# Designing a nanobody against a DUF721 domain-containing protein

Target, a DUF721 domain-containing protein from the Parcubacteria group: MELLKKRFSSLKKDLEERTKQDRIFRELFKQTLIKIFNTDKNLKYVKNFYLKSNLVFLETKNKSFAQEVSLREAEIIKQVNQKFIFAIKRIVIK

Starting nanobody, numbered sequentially along the chain: QVQLQESGGGLVQAGGSLRLSCAASGTTYSILSMGWYRQAPGKERELVASIFSGGSTSYADSVKGRFTISRDNAKNTVYLQMNSLKPEDTAVYYCAVNTYRDNGNLTVTVYWGQGTQVTVSS

Computed backbone of the complex, before any changes:
Amino acid sequence: MELLKKRFSSLKKDLEERTKQDRIFRELFKQTLIKIFNTDKNLKYVKNFYLKSNLVFLETKNKSFAQEVSLREAEIIKQVNQKFIFAIKRIVIK
Amino acid sequence: QVQLQESGGGLVQAGGSLRLSCAASGTTYSILSMGWYRQAPGKERELVASIFSGGSTSYADSVKGRFTISRDNAKNTVYLQMNSLKPEDTAVYYCAVNTYRDNGNLTVTVYWGQGTQVTVSS
Repeated sequence: MELLKKRFSSLKKDLEERTKQDRIFRELFKQTLIKIFNTDKNLKYVKNFYLKSNLVFLETKNKSFAQEVSLREAEIIKQVNQKFIFAIKRIVIK
Repeated sequence: QVQLQESGGGLVQAGGSLRLSCAASGTTYSILSMGWYRQAPGKERELVASIFSGGSTSYADSVKGRFTISRDNAKNTVYLQMNSLKPEDTAVYYCAVNTYRDNGNLTVTVYWGQGTQVTVSS
């Protein structure tokens, strides 16, 4: 019983830390998009995004926005990585 | 304000090993991640390895399988174990610490160490 409680407590702490990391990443990524595109209005085209293995997967239905992100990928990555070190290598549009 | 103390650099023959350490102190902010960058002459500073407070790690492709990052949360210290060193690993290695503060406004800050030289002779 005590071993199982320790395992659950450890898993809960790990989940809380991962949730904080995700929230911080999401805020920085959004802030970077706003800064580079000089507007927050493009955020409405973001259906979803998430970080896995240093790749950002960005879901959007807007082809023009997708192309703008691709054209500025290197700048977006550079600015995110200045504040959230080691975060991303590539942005993959879905 | 964060103080970073790096150690463990030096000269080593190809195939050898080194262990870098970086202790962070003086922070009133929470630590998000810790890690190592390196910079060789004439090159941009590049990611080597990182470890987040939740335990996930990330490595540059060039060091996977040879380098291992770890941390001691009680000491706020990050370690980089470097095995099977190659001359291409020669660089100044910088400790980096990512902190955050959320008091209604999210602030994320990176602190850099002074760097420690690693030289791998053939």

All structures and shifts in binding below come from computation, not from experiment.

## Design 1: S33G

Problem: What does S33G, in the binder's CDR1, do to the starting design?

Solution: Predicted binding is much stronger. Serine and glycine both only graze target I85, so no new contact here explains the gain. Losing the side chain may relieve crowding or let the loop settle. This design becomes the parent sequence.

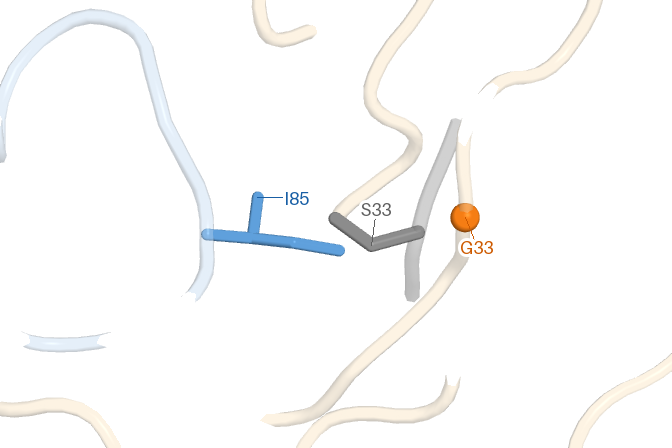
S33G near target I85, with the old side chain in gray, the new in orange and target residues in blue. Throughout, dashed lines are the polar contacts of just the one model drawn; only those that persist from model to model count as bonds in the text.

## Design 2: L32M+S53R

Problem: How does L32M+S53R, spanning CDR1 and CDR2, compare with the parent sequence?

Solution: It ranks far lower and is dropped. In the parent sequence, L32 rests against target Q21, I24 and F84, and S53 against target E17. Arginine could in principle pair with that glutamate, but no reliable complex emerges, and either change could be responsible.

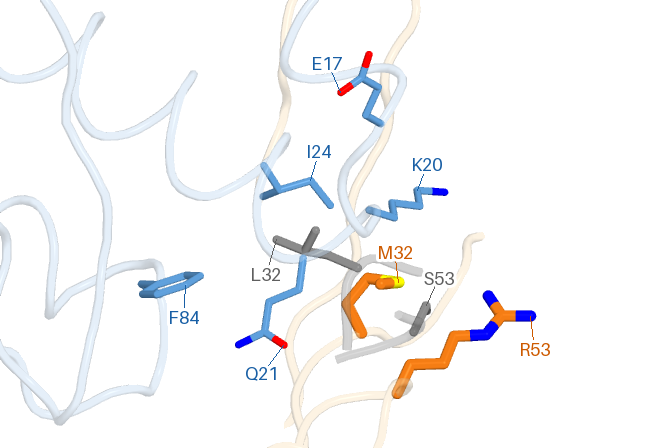
L32M+S53R with target E17, Q21, I24 and F84.

## Design 3: L32E+G54L

Problem: What follows when L32E+G54L adds a charge to CDR1 and bulk to CDR2?

Solution: Predicted affinity decreases sharply, so neither change is kept. E32 forms a salt bridge with target K20 but gives up target Q21 and F84. Position 54 trades its backbone hydrogen bond to target R18 for one to E17, and the binder shifts. The new salt bridge seems a poor exchange for the original fit.

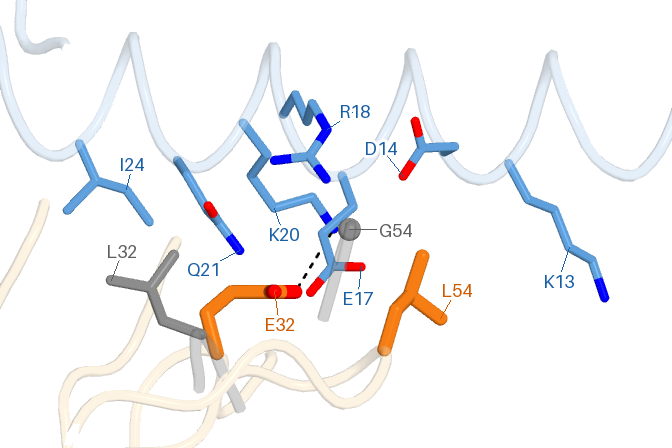
L32E+G54L with target K13, E17, R18, K20 and I24.

## Design 4: S50V

Problem: Does it matter if S50V removes a hydroxyl from CDR2?

Solution: The change is predicted to be harmless but brings no gain, so it is not adopted. Valine loses serine's hydrogen bond to the target I85 backbone and touches both I85 and F86. Binder Y37 now bonds to that backbone, which may compensate.

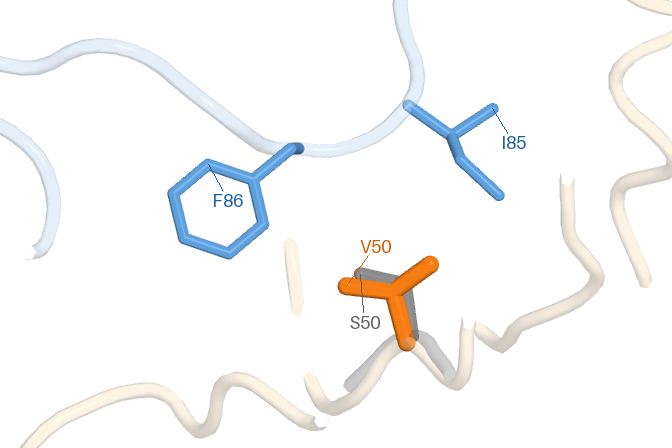
S50V beside target I85 and F86.

## Design 5: G35I+F52W

Problem: How do the larger side chains of G35I+F52W fare?

Solution: The pair underperforms badly in silico and is discarded. I35 reaches target I85 and F86, while W52 keeps target Q21, F84 and F86 but loses I85. Binder L47 loses target F86 and A87, and binder S50 loses its hydrogen bond. Filling the space at position 35 may displace these neighbors, though the pairing leaves that uncertain.

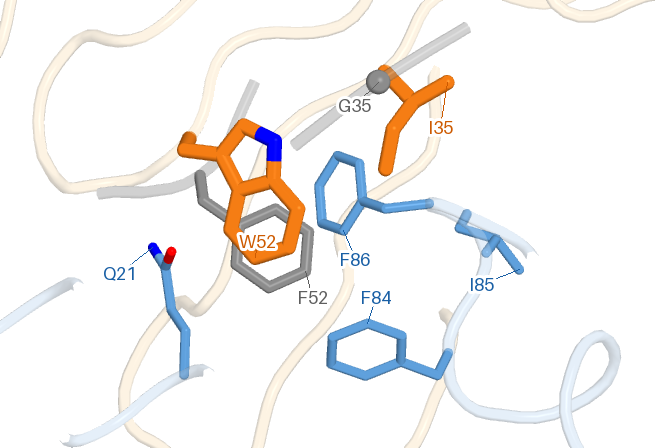
G35I+F52W with target Q21, F84, I85 and F86.

## Design 6: T57N+L106F

Problem: What is the effect of T57N in CDR2 together with L106F in CDR3?

Solution: Predicted binding is weaker, and the parent sequence stands. F106 adds target L28 to leucine's contacts with I24 and E27. However, N57 loses threonine's faint contact with target F86, and binder L47 also leaves F86. The extra helix contact apparently fails to offset the losses.

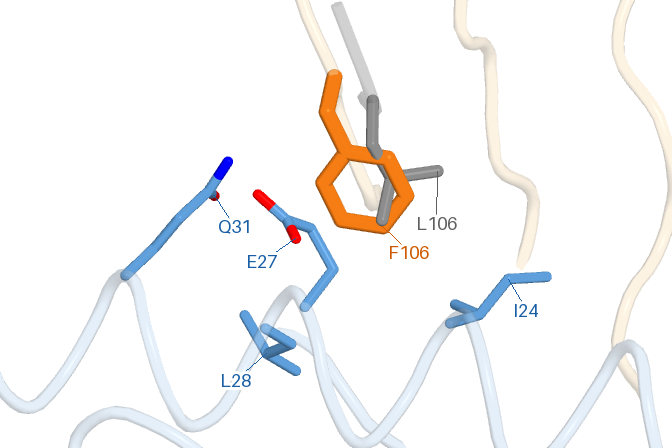
L106F beside target I24, E27, L28 and Q31.

## Design 7: G35F+Y100F

Problem: What happens with two new phenylalanines, G35F+Y100F?

Solution: The design ranks much lower, has no dependable binding geometry and is dropped. Y100 lay against target K20 and I24 and hydrogen-bonded to K20, and phenylalanine lacks its hydroxyl. G35 barely reached target I85, but a ring there may not fit.

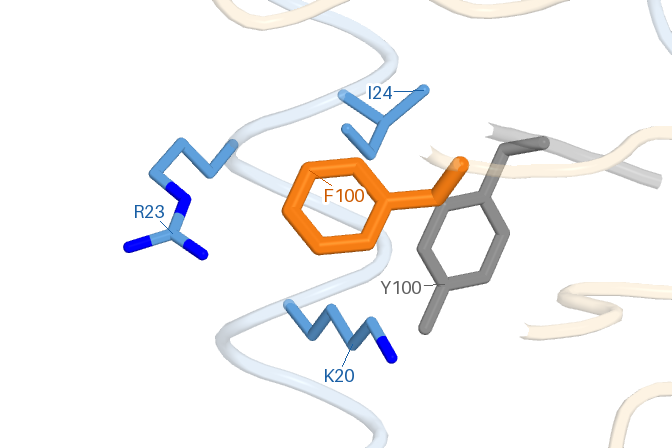
Y100F near target K20, R23 and I24.

## Design 8: L32R

Problem: How does L32R alone affect the design?

Solution: It is predicted to be very harmful and is rejected. Leucine's contacts with target Q21, I24 and F84 give way to an uncertain pose. This largely hydrophobic patch probably cannot accommodate a long, charged side chain, especially near the positive target K20.

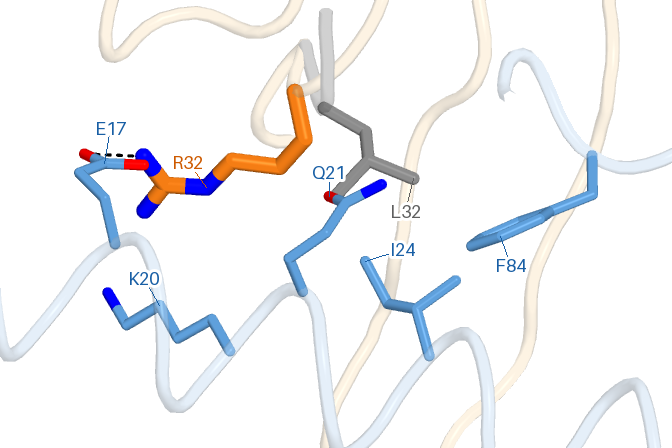
L32R with target K20, Q21, I24 and F84.

## Design 9: G35L+L106F

Problem: Where does G35L+L106F rank?

Solution: It falls far below the parent sequence, which stays. G35 sat near target I85 and L106 on target I24 and E27, but the variant cannot be placed with confidence. L106F cost less in design 6, and all three replacements of G35 accompany large losses. That suggests position 35 lacks room, although it is never changed alone.

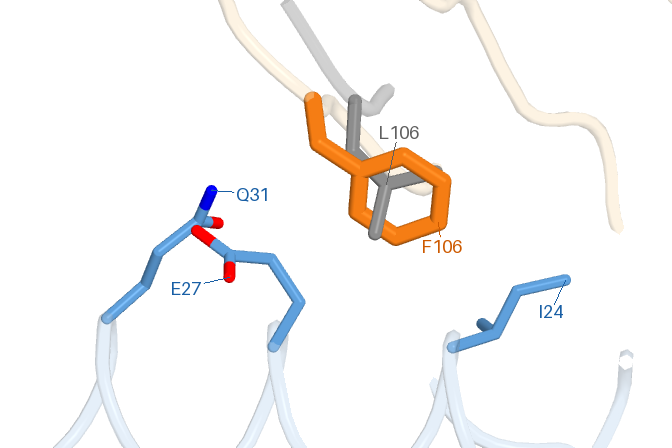
L106F near target I24, E27 and Q31.

## Design 10: L32F+F52L

Problem: What if L32F+F52L swaps a leucine and a phenylalanine between loops?

Solution: Predicted affinity decreases, and the swap is not kept. F32 retains leucine's partners, target Q21, I24 and F84. L52 holds target Q21 and F86 but loses F84 and I85, suggesting that position 52 needs a broad ring to span this surface.

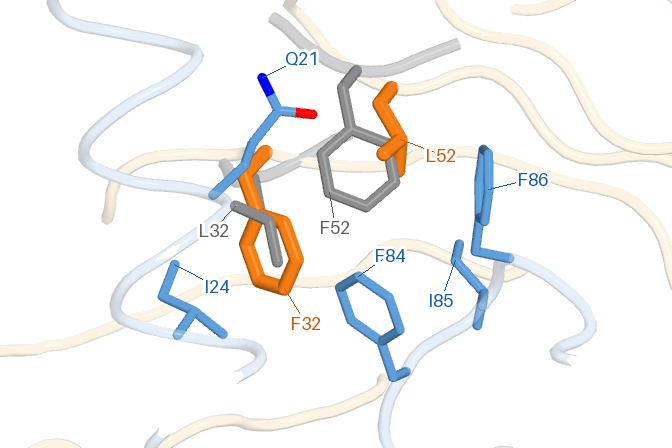
L32F+F52L with target Q21, I24, F84, I85 and F86.

## Design 11: S50D+V108R

Problem: How does the binder respond to the two charges of S50D+V108R?

Solution: Predicted binding is far weaker, with no trustworthy pose, so both are discarded. Aspartate would put a charge against hydrophobic target I85, where serine fits and valine is tolerated. Arginine replaces a valine that touched target K83, possibly setting two positive charges together. Either could explain the loss.

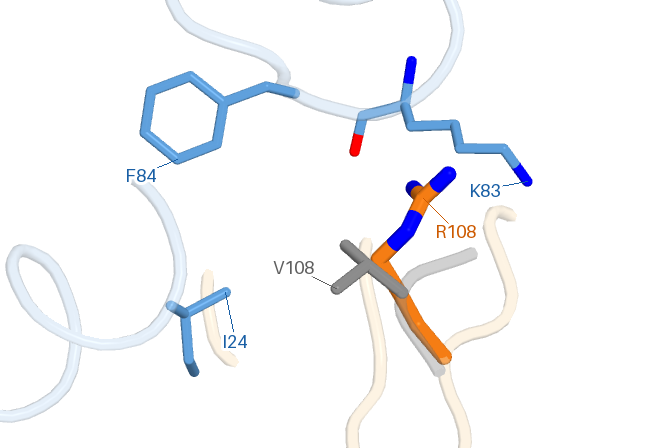
V108R laid onto the parent sequence's pose, with target I24, K83 and F84.

## Design 12: G33Y

Problem: What does G33Y do in CDR1?

Solution: It greatly underperforms in silico, and glycine stays. G33 only skimmed target I85, and with tyrosine no convincing complex forms. Glycine beats both serine and tyrosine, so this position probably needs minimal bulk or glycine's backbone freedom.

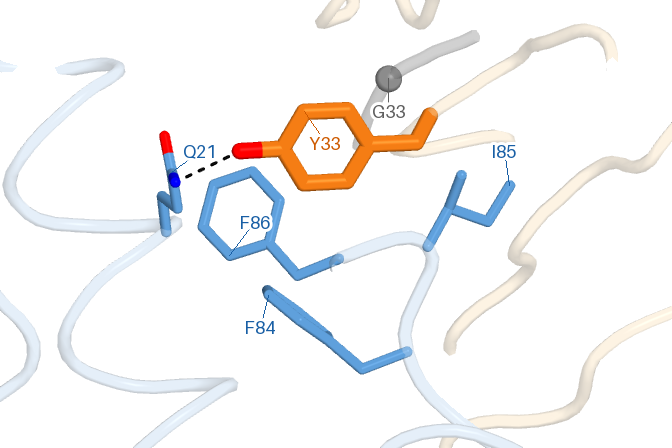
G33Y with target Q21, F84, I85 and F86.

## Design 13: V108D

Problem: What comes of the negative charge that V108D puts in CDR3?

Solution: Predicted affinity is about unchanged, and the parent sequence is retained. Valine leaned on target K83, whereas aspartate hardly reaches it and forms no salt bridge. Binder L106 picks up K83, perhaps covering the loss.

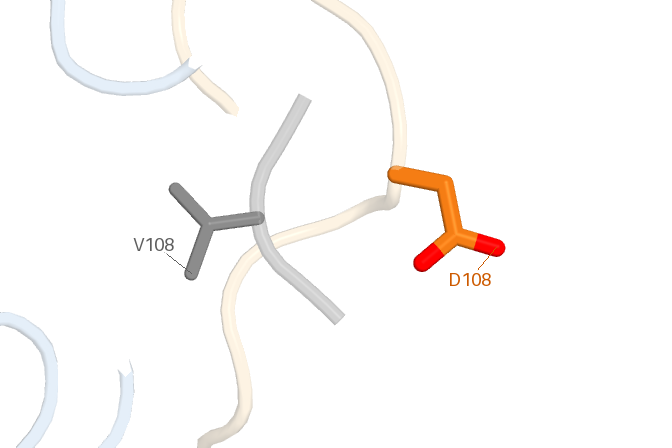
V108D, with the old binder laid onto the new pose and no target residue close enough to draw.

## Design 14: S56R+V108L

Problem: How does S56R+V108L, in CDR2 and CDR3, compare?

Solution: It outperforms the parent sequence in silico and replaces it. L108 keeps target K83 and extends to the hydrophobic helix residues I24 and L28. R56 gives up serine's contact with target F86 and sits near the like-charged target R18, while binder L32 and S50 gain F86. Leucine's reach is the more plausible benefit, but neither change is tried alone.

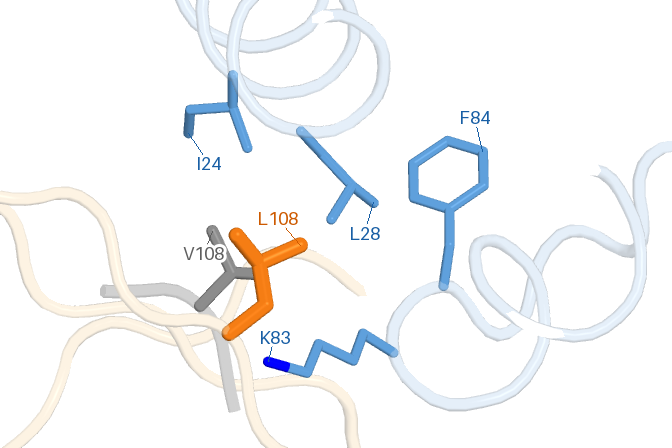
V108L with target I24, L28, K83 and F84.

## Design 15: G54S+Y100N

Problem: What results from the small polar residues of G54S+Y100N?

Solution: Predicted affinity drops steeply, and the pair is rejected. S54 meets target E17 and R18, where glycine only brushed E17 and Q21. N100 loses tyrosine's packing on target K20 and scarcely touches I24, and binder D102 loses its salt bridge to target R23. Removing the ring may loosen CDR3, though serine could contribute too.

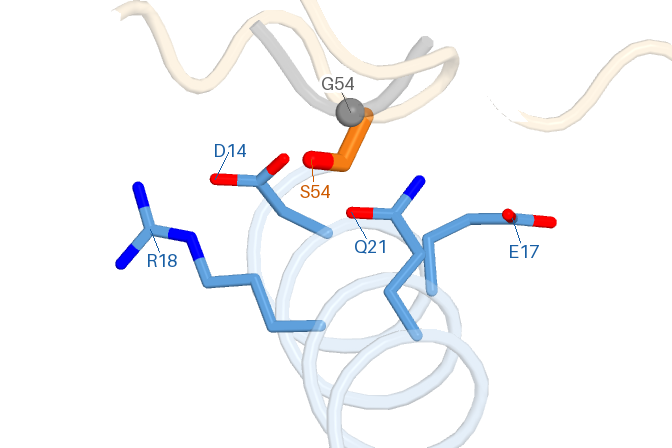
G54S beside target D14, E17, R18 and Q21.

## Design 16: F52W+S53T

Problem: What do the adjacent CDR2 changes F52W+S53T do?

Solution: The design ranks higher and becomes the parent sequence. W52 covers target Q21, F84 and F86, as phenylalanine did. T53 makes a backbone hydrogen bond to Q21, which serine barely contacted, and binder L47 regains F86. The credit cannot be divided, but tryptophan evidently can fit, pointing toward G35I as the trouble in design 5.

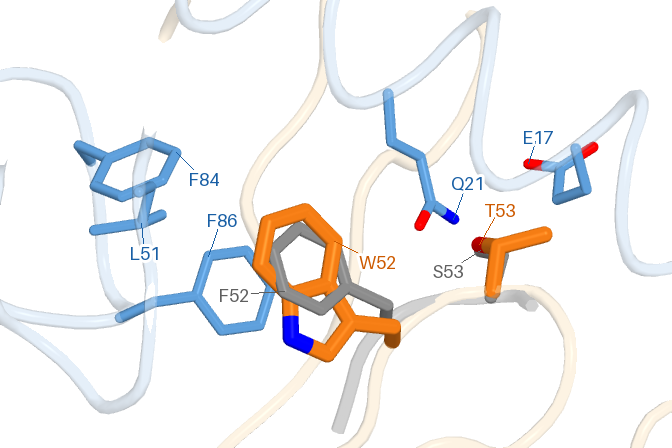
F52W+S53T with target E17, Q21, F84 and F86.

## Design 17: L32I+L106F

Problem: How does the all-hydrophobic pair L32I+L106F fare?

Solution: It is predicted to be harmful and is not carried forward. I32 keeps target I24 and F86 but loses Q21 and F84, perhaps because isoleucine branches closer to the backbone. F106 touches more of the target helix, adding L28 and Q31, yet loses leucine's backbone hydrogen bond to Q31.

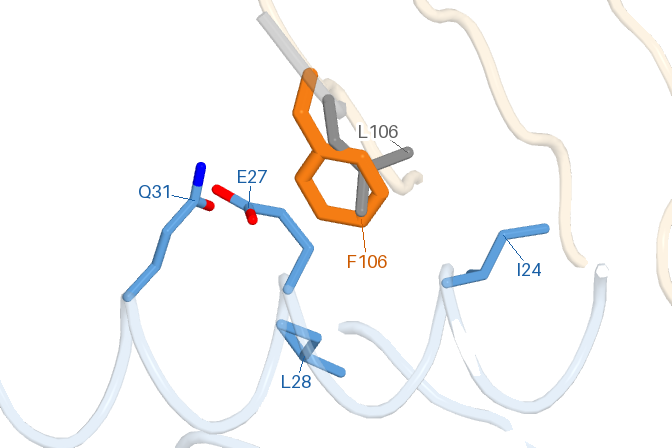
L106F against target I24, E27, L28 and Q31.

## Design 18: I51V+L106R

Problem: What happens when I51V+L106R trims CDR2 and adds a charge to CDR3?

Solution: Predicted binding is much weaker, so the parent sequence remains. V51 loses a marginal contact with target F86. R106 gives up target I24, E27 and Q31, forming no lasting salt bridge with E27. Losing leucine's hold on the helix is probably the greater cost.

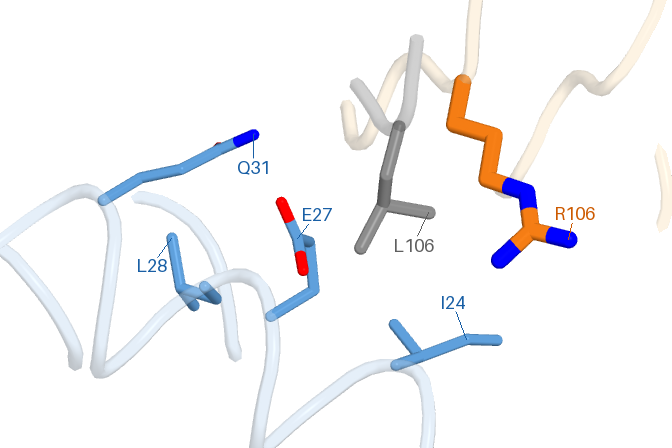
L106R near target I24, E27, L28 and Q31.

## Design 19: L32T+L106P

Problem: What is the outcome of replacing two leucines through L32T+L106P?

Solution: The design ranks far lower and is set aside. T32 only grazes target K20 and Q21, losing I24, F84 and F86. P106 has no stable target contact, and binder Y100 loses its hydrogen bond to K20. Threonine is probably too short and polar, while proline may distort the loop.

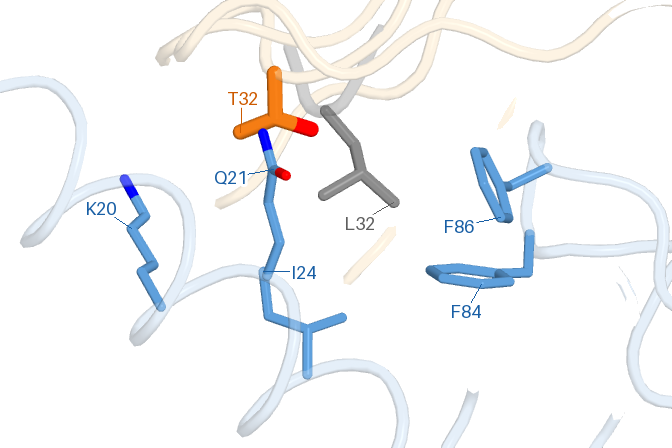
L32T with target K20, Q21, I24, F84 and F86.

## The best design

Design 16 is the overall best. It carries S33G+F52W+S53T+S56R+V108L, has a confidently modelled interface and ranks far above the start.

Final sequence: QVQLQESGGGLVQAGGSLRLSCAASGTTYSILGMGWYRQAPGKERELVASIWTGGRTSYADSVKGRFTISRDNAKNTVYLQMNSLKPEDTAVYYCAVNTYRDNGNLTLTVYWGQGTQVTVSS

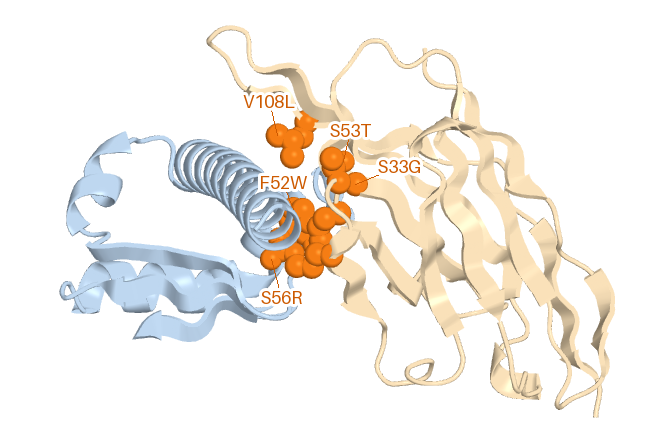
The final complex, with the target in pale blue, the binder in pale orange and changed side chains as orange spheres.

## What this target wants

The predictions favor hydrophobic coverage of two target regions: the helix bearing Q21, I24 and L28, and the loop at F84, I85 and F86. Binder L32 bridges them, and every design that replaces it ranks lower. A large aromatic at binder position 52 spans target Q21, F84 and F86, while leucines at 106 and 108 cover the helix. Binder Y37, L47, S50 and V110 pack against the loop and its edges.

Hydrogen bonds complete the modelled interface. Binder Y37 and N98 engage the target I85 backbone, binder T53 and R56 engage target Q21, and binder Y100 bonds to target K20 while resting on I24.

The predictions also favor glycine at binder position 33 and, less certainly, at 35 and 54. Valine at 50 and aspartate at 108 are tolerated without gain. They argue against bulk at 33 or 35, charge at 32, and probably arginine or proline at 106 or a small residue at 100. A charge placed near an opposite one on the target brings no predicted gain in these designs.